# A minibinder for a Bradyrhizobium metallo-beta-lactamase domain

The binder covers a patch of largely hydrophobic strands, bordered by glycine-rich loops and a few charged side chains, on a metallo-beta-lactamase domain-containing protein from an unclassified Bradyrhizobium. All structures and outcomes here are model predictions, untested by experiment.

Target: MPDQVIDDKKTITLGGTTLELNYVGRNHSDNSLVMRLPKEKLVFVVDFAPIESVQFRNIPDNASPLEYIASLKKLAALDWERMIPGHPYAGGRLGTKKDVEDDIAYMEDLSAEVKKAADAGKCFDTAMKEVKLPKYEKWANYEASLPANVERFCYWWGRGY

Starting 63-residue binder: SEAAIYIDEDGVQISEGTPESLAEALEKALKNENFRKYMKERYGIELSSPEEDIKQLKKYLNQ

Backbone model:
């Protein structure tokens, strides 16, 4: 096993199977790991890259939205074709690169819409009620978590953290 | 900080943990015949067992 987390990548062998451990930076936790099986073109991730779901309401304040997006981009840059998420949305199907690209797009669209609200003086409560992202309205957790996602970005645009 | 990889009615679940515990959870899943069968039957992904790879190599070399 790796003896340090600061290395971006570590490779181990499990019998005939090669496993890569990739640190992709901060997102919903300070130490998010991606486990890749190179032969299978398969990654195992935890909860930072859901399939057809808005981000969980517990978007933590220990990582800036920019760091979170950067971690998703690092995941997208790895060589894989299928992704096993931490929780199975979308009927339990595996993810693809498009699903990670959609997660990035969601975060960028959310950031842009909340910036407009913040510049208009609407953070927090008004923005939390009024900001909508109709493109994502059929994603899991949209109604339950979008206001909390908006609140997180209000802190970002208002206070820089 | 003990990670787990398991299957429930919705699909594969992965809990968070240290990098070591996540790697250990994946090793346990790869050694679990039911996990490998699930991955093949549901997703068409064939995963090798570490023990089975060694057995097949030995069988080939003994021909």
């Amino acid at each position: 096993m790796p003896d340090q987390v600061i290395d971006d990548k570590k490779t181990i062998t499990l019998g005939g199977t090669t496993l890569e451990l990739n640190y992709v930076g901060r997102n919903h936790s300070d130490n998010s790991l991606v486990m890749r099986l190179p032969k299978e073109k398969l990654v195992f991730v935890v909860d930072f890259a859901p399939i057809e779901s808005v981000q969980f309401r517990n978007i933590p304040d220990n990582a800036s939205p920019l760091e979170y997006i950067a971690s998703l981009k690092k995941l997208a840059a790895l060589d894989w074709e299928r992704m096993i998420p931490g929780h199975p949305y979308a009927g339990g199907r595996l993810g693809t690169k498009k699903d990670v690209e959609d997660d990035i797009a969601y975060m960028e669209d959310l950031s842009a819409e909340v910036k407009k609200a913040a510049d208009a003086g609407k953070c927090f409560d008004t923005a939390m009620k009024e900001v909508k992202l109709p493109k994502y309205e059929k994603w899991a957790n949209y109604e339950a978590s979008l206001p909390a996602n908006v609140e997180r970005f209000c802190y970002w645009w208002g206070r820089g953290y | 900080s003990e990670a787990a990889i398991y299957i429930d009615e919705d699909g594969v679940q992965i809990s968070e943990g240290t990098p070591e515990s996540l790697a250990e959870a994946l090793e346990k899943a790869l050694k679990n015949e039911n996990f490998r069968k699930y991955m093949k039957e549901r997703y068409g992904i064939e995963l090798s067992s570490p023990e089975e790879d060694i057995k097949q190599l030995k069988k080939y070399l003994n021909q």

Each variant edits the best design so far, called the template, and is compared with it. Edits always refer to binder residues.

## The second helix

What does Met39→Gln do to the starting design?

Prediction: The variant is predicted to bind far worse and is dropped. Met39 packs against target Ile84, whereas the variant has no reliable pose. A polar amide probably suits this hydrophobic spot poorly.

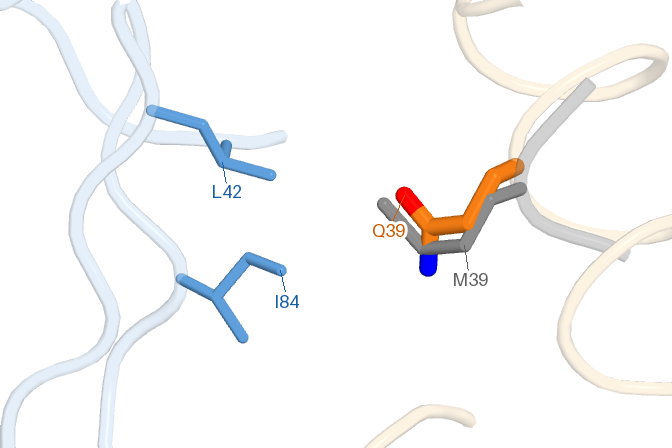
Met39→Gln laid onto the earlier pose near target Leu42 and Ile84, with the old side chain gray, the new one orange and target residues blue. Each close-up shows one of several predicted models, with close polar atoms joined by dashes; the text counts only contacts that most of the models share.

How does Tyr43→Trp fare?

Prediction: Far worse binding is expected, so tyrosine stays. Tyr43 hydrogen-bonds through its backbone to target Arg82, bonds to the backbone of target Gly92 and rests on target Leu94. The variant cannot be placed confidently, perhaps because tryptophan is bulkier and lacks the hydroxyl.

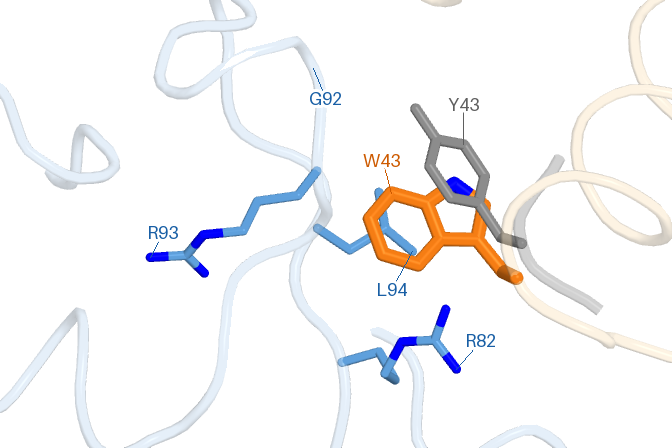
Tyr43→Trp laid onto the earlier pose near target Arg82, Gly92, Arg93 and Leu94.

## The first helix and its neighbours

What follows from Glu16→Arg with Leu26→Val?

Prediction: The pair is predicted to bind far worse and is discarded. Loop residue Glu16 hydrogen-bonds to target His28 and touches target Val46, while Leu26 meets target Leu19, Met35 and Phe44. With no dependable pose, this result cannot separate the charge reversal from the shortened side chain.

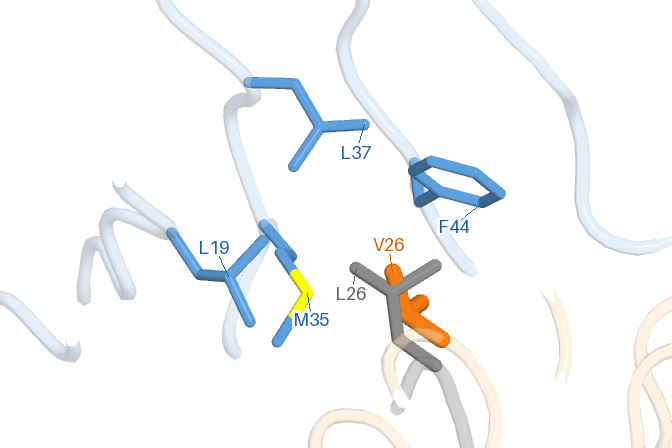
Leu26→Val near target Leu19, Met35, Leu37 and Phe44.

What about Leu22→Met with Ile45→Pro?

Prediction: Modelled binding is far worse, and neither edit is kept. In the template, Leu22 sits on target Leu33, Met35 and Val46, and Ile45 on target Leu42 and Arg82. The variant's placement is uncertain. Proline may distort its loop, but the edits are not separated.

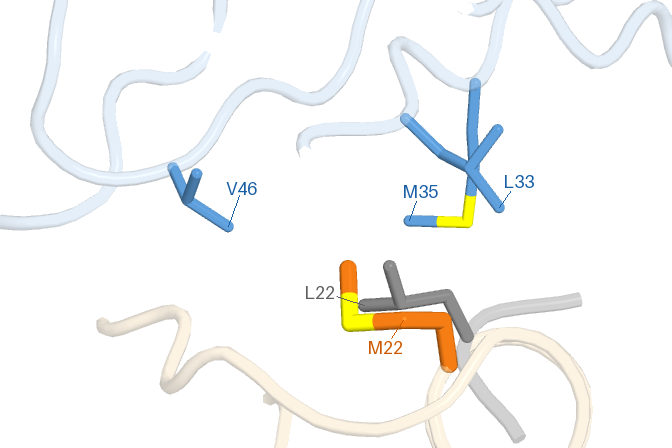
Leu22→Met near target Leu33, Met35 and Val46.

How does Ile14→Phe affect the second strand?

Prediction: It is predicted to bind worse, so isoleucine remains. The ring keeps the contacts with target Phe44 and Gly86, including the backbone bond to Gly86, and adds target Val45, Val46, Ile84 and Pro85. However, binder Phe35 loses target Phe44, suggesting that the extra bulk disturbs neighbouring packing.

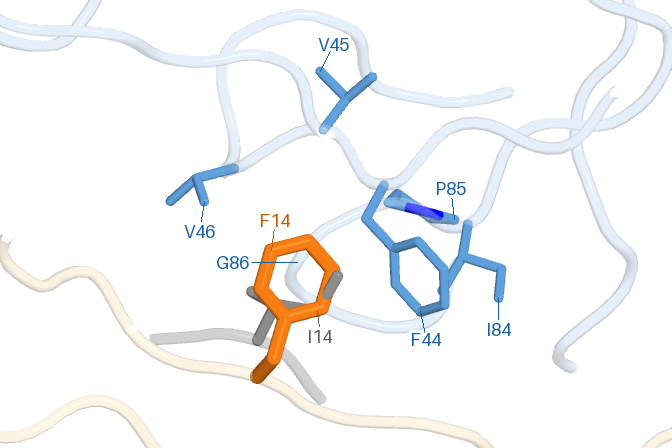
Ile14→Phe among target Phe44, Val45, Val46, Ile84, Pro85 and Gly86.

What happens when Leu26→Val accompanies Pro50→Met?

Prediction: This variant is predicted to bind better and becomes the template. Val26 retains leucine's partners, while Met50, in the third helix, keeps target Leu14 and adds target Gly15. Binder Ile5 gains target Phe44, and binder Ile14 switches its backbone bond from target Gly86 to Pro85. Neither edit earns sole credit, but valine's tolerance here casts suspicion on the earlier Glu16→Arg.

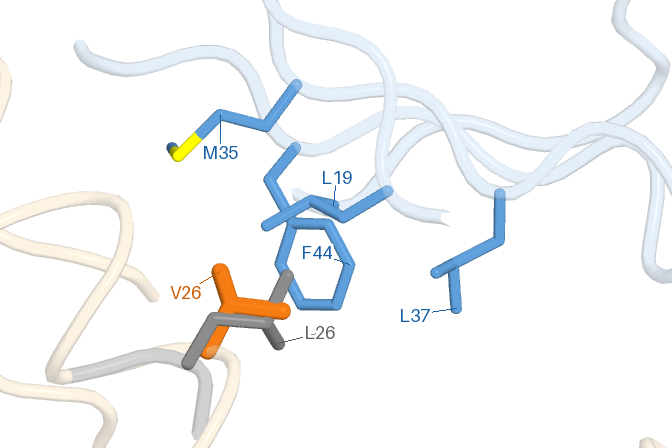
Leu26→Val beside target Leu19, Met35, Leu37 and Phe44.

What is the effect of Glu27→Gln?

Prediction: Better binding is expected, and the edit is carried forward. Both side chains touch target Leu14, so removing a charge beside a hydrophobic residue may help. Elsewhere, binder Gln13 gains target His87 and binder Ala23 gains target Leu21, while binder Met39 loses target Ile84.

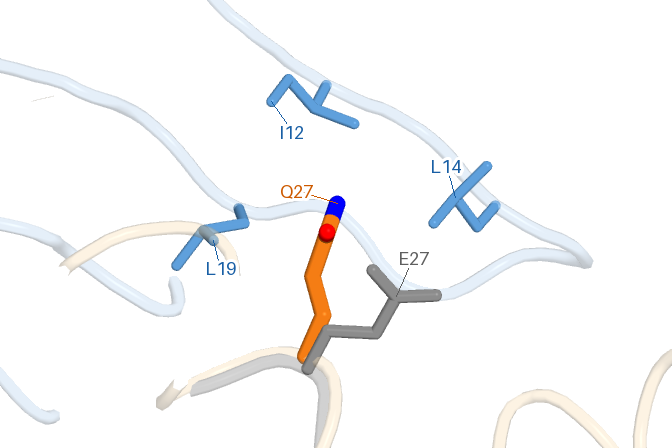
Glu27→Gln near target Ile12, Leu14 and Leu19.

How do Leu22→Met and Lys31→Arg fare together?

Prediction: The pair is predicted to bind better, and both join the template. Met22 meets target Leu33 and Met35 as leucine does, and position 31 has no steady contact either way. Binder Met39 regains target Ile84 while other contacts lapse, leaving the gain unexplained. Methionine's acceptance makes proline the likelier problem in the earlier pairing.

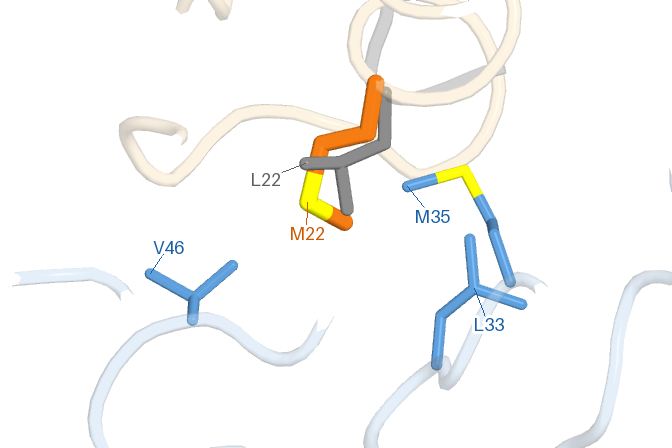
Leu22→Met beside target Leu33, Met35 and Val46.

## The loops and the third helix

What comes of Glu16→Tyr with Asp53→Met?

Prediction: Worse binding is predicted, and the template stands. Glu16 now only grazes target Ser29 and Val46, whereas tyrosine packs against Val46. Met53 trades aspartate's hydrogen bond to target Thr17 for contact with target Gly15. The lost bond may outweigh the added packing.

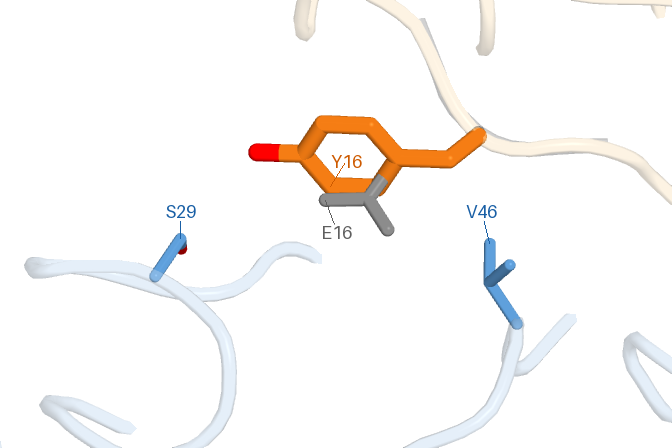
Glu16→Tyr near target Ser29 and Val46.

And Ser15→Val with Ile45→Phe?

Prediction: This combination is predicted to bind far worse and is set aside. Val15 loses serine's faint contact with target Val46. Phe45 reaches beyond target Arg82 to Glu40, Leu42 and Leu94, but binder Tyr43 loses its bond to Arg82, and binder Ile14 shifts its backbone bond back to target Gly86. Crowding by the ring is one possible cause.

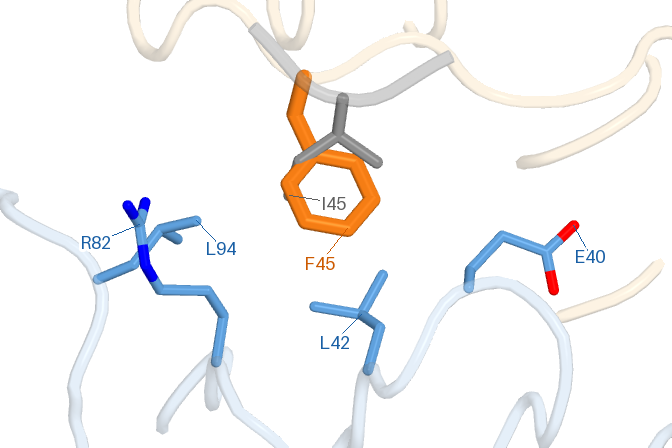
Ile45→Phe among target Glu40, Leu42, Arg82 and Leu94.

What does Ser49→Val do?

Prediction: Expected binding is about the same, so serine stays. Ser49 only brushes target Thr17, while Val49 hydrogen-bonds to it through the backbone. That bond and new contacts elsewhere bring no clear advantage.

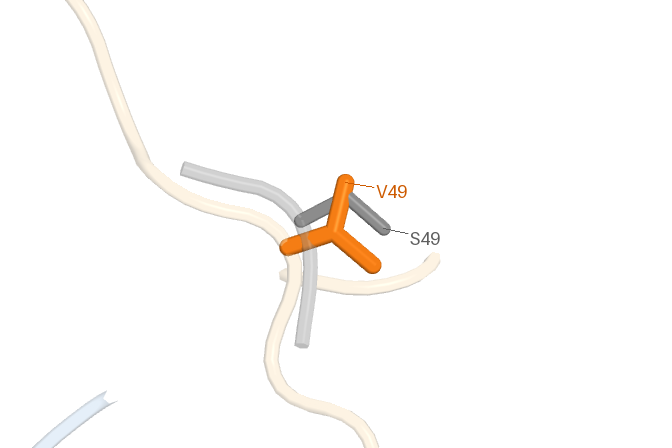
Ser49→Val, with no target residue close enough to draw.

## Across the strands and helices

How does Ile14→Leu compare?

Prediction: It is predicted to bind about equally well and is not adopted. Leucine keeps target Val46 and the backbone bond to target Pro85 but loses target Phe44, which binder Phe35 picks up. The position seems to accept either similarly sized aliphatic residue.

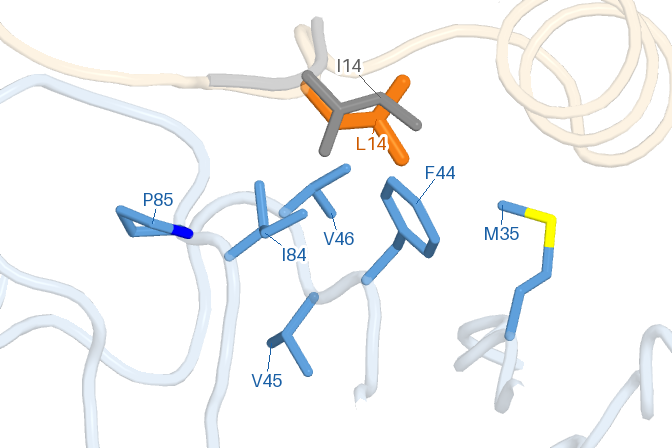
Ile14→Leu among target Met35, Phe44, Val46 and Pro85.

What results from Pro19→Leu with Tyr43→Phe?

Prediction: Computed binding is far worse, and both are dropped. Leu19 firms up proline's slight contact with target Leu33. Phe43 retains target Arg82 and Leu94 but loses the bond to target Gly92 and the template's packing against target Arg93. Together with the tryptophan result, this suggests that the hydroxyl matters, although Leu19 may contribute.

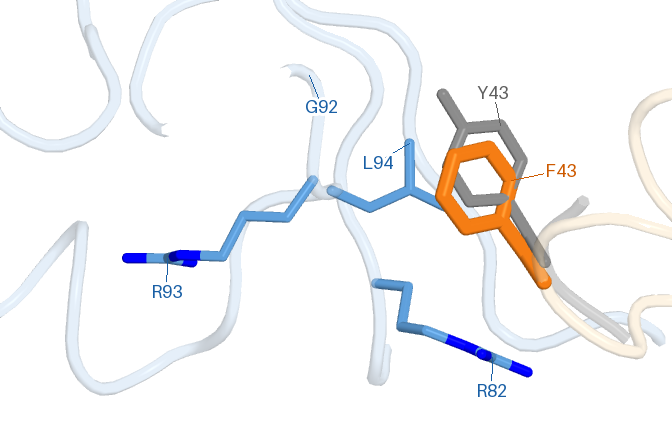
Tyr43→Phe near target Arg82, Gly92, Arg93 and Leu94.

What about Ile5→Thr with Arg42→Ser?

Prediction: The variant is predicted to bind far worse, leaving the template unchanged. Ile5 packs against target Phe44 and Arg42 bonds to the backbone of target Gly91, but neither smaller replacement holds a steady contact. The pose shifts, and binder Ile14 loses its bond to target Pro85. Either edit could be responsible.

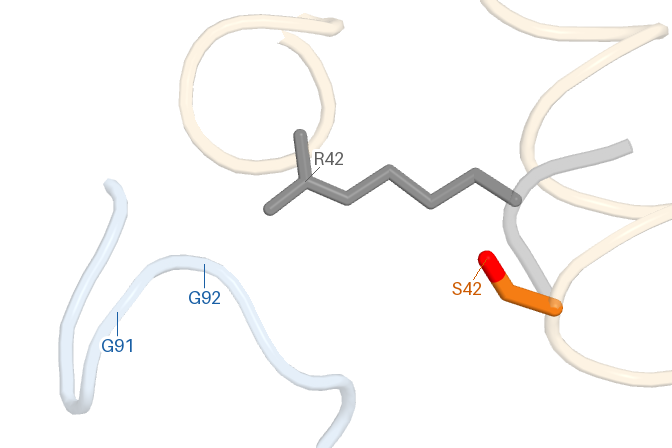
Arg42→Ser near target Gly91 and Gly92.

How do Glu16→Asp and Glu46→Asn fare?

Prediction: Far worse binding is expected, so both glutamates remain. Before and after, position 16 skims target Ser29 and Val46, and position 46 skims target Glu40. Binder Gln13 loses target Gly86 and binder Ile14 loses target Val46, but the contacts hardly explain so large a drop.

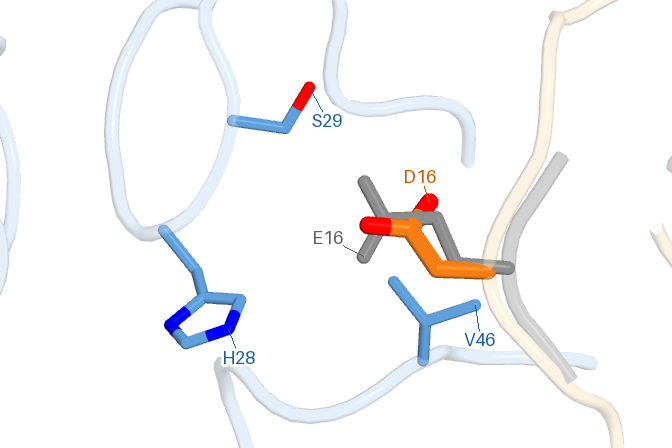
Glu16→Asp near target His28, Ser29 and Val46.

What is the outcome of Gln13→Tyr?

Prediction: Modelled binding is essentially unchanged, and glutamine stays. Tyrosine keeps target Gly86 and Pro88 and adds target His87, suggesting room for a ring without much reward.

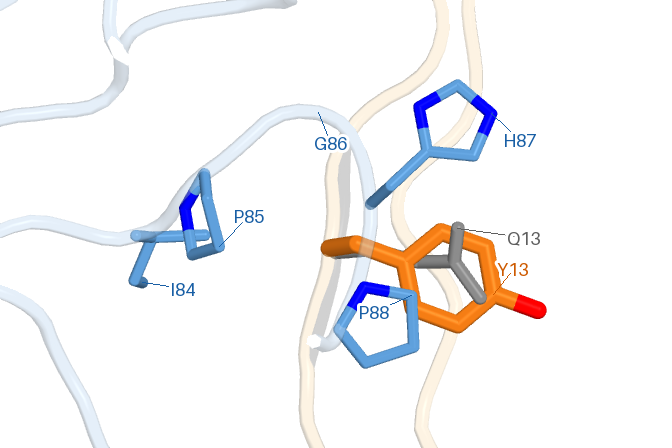
Gln13→Tyr beside target Gly86, His87 and Pro88.

What follows from Ala23→Phe with Leu30→Asn?

Prediction: The pair is predicted to bind far worse and is discarded. Phe23 packs against target Leu19 and Met35, which alanine only grazes, while binder Val26 loses target Leu19. Asn30 gives up leucine's contact with target Leu37. Crowding, lost hydrophobic packing or both may be responsible.

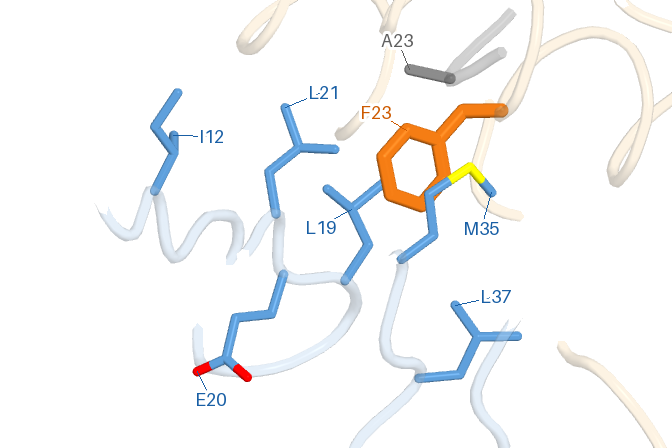
Ala23→Phe among target Ile12, Leu19, Leu21, Met35 and Leu37.

How does Gln27→Tyr with Arg42→Tyr turn out?

Prediction: Far worse binding is predicted, and neither is retained. Gln27 now lightly touches target Ile12 and Leu19. Tyr27 packs against these and target Leu14 and Thr17, also bonding to the Ile12 and Thr17 backbones. Tyr42, however, loses arginine's bond to target Gly91, and binder Tyr43 loses target Arg93. Both variants lacking Arg42 fare poorly, hinting at its importance without isolating it.

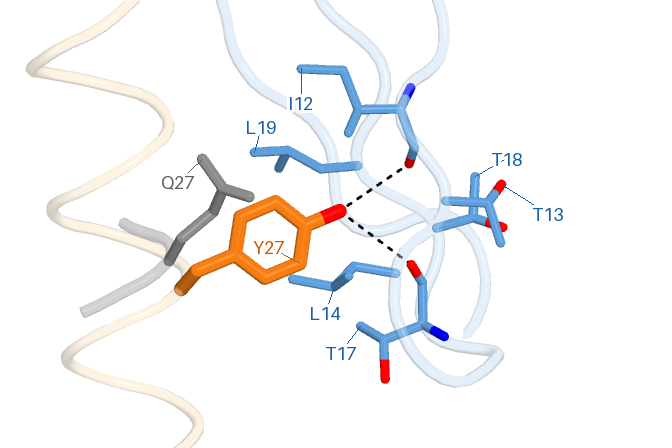
Gln27→Tyr near target Ile12, Leu14, Thr17 and Leu19.

## What this target wants

The best design carries Leu22→Met, Leu26→Val, Glu27→Gln, Lys31→Arg and Pro50→Met. It is predicted to bind far better than the start, with a confidently modelled interface.

Final binder: SEAAIYIDEDGVQISEGTPESMAEAVQKALRNENFRKYMKERYGIELSSMEEDIKQLKKYLNQ

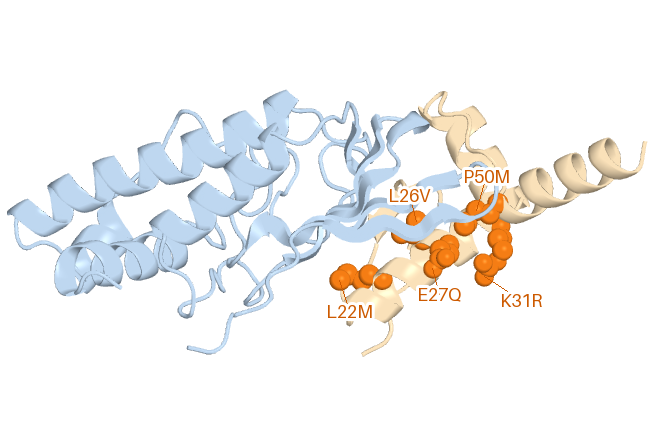
The final complex, with the target pale blue, the binder pale orange and changed side chains as orange spheres.

The predictions favor moderately sized hydrophobic side chains over the target's strands: binder Ile5, Met22, Val26, Leu30, Met39 and Met50, with isoleucine or leucine at 14, whose backbone bonds to target Pro85. At binder position 27, they prefer neutral glutamine to glutamate.

Around that core, they favor keeping binder Tyr43 and Arg42 for hydrogen bonds to the target's Gly91–Gly92 loop, along with Asp53 for target Thr17, Glu16 and Ile45. Except for Tyr43, that evidence comes only from paired edits.

They argue against glutamine at binder position 39, phenylalanine at 14 and tryptophan at 43. Larger rings often add contacts here, yet no variant introducing one is predicted to bind better.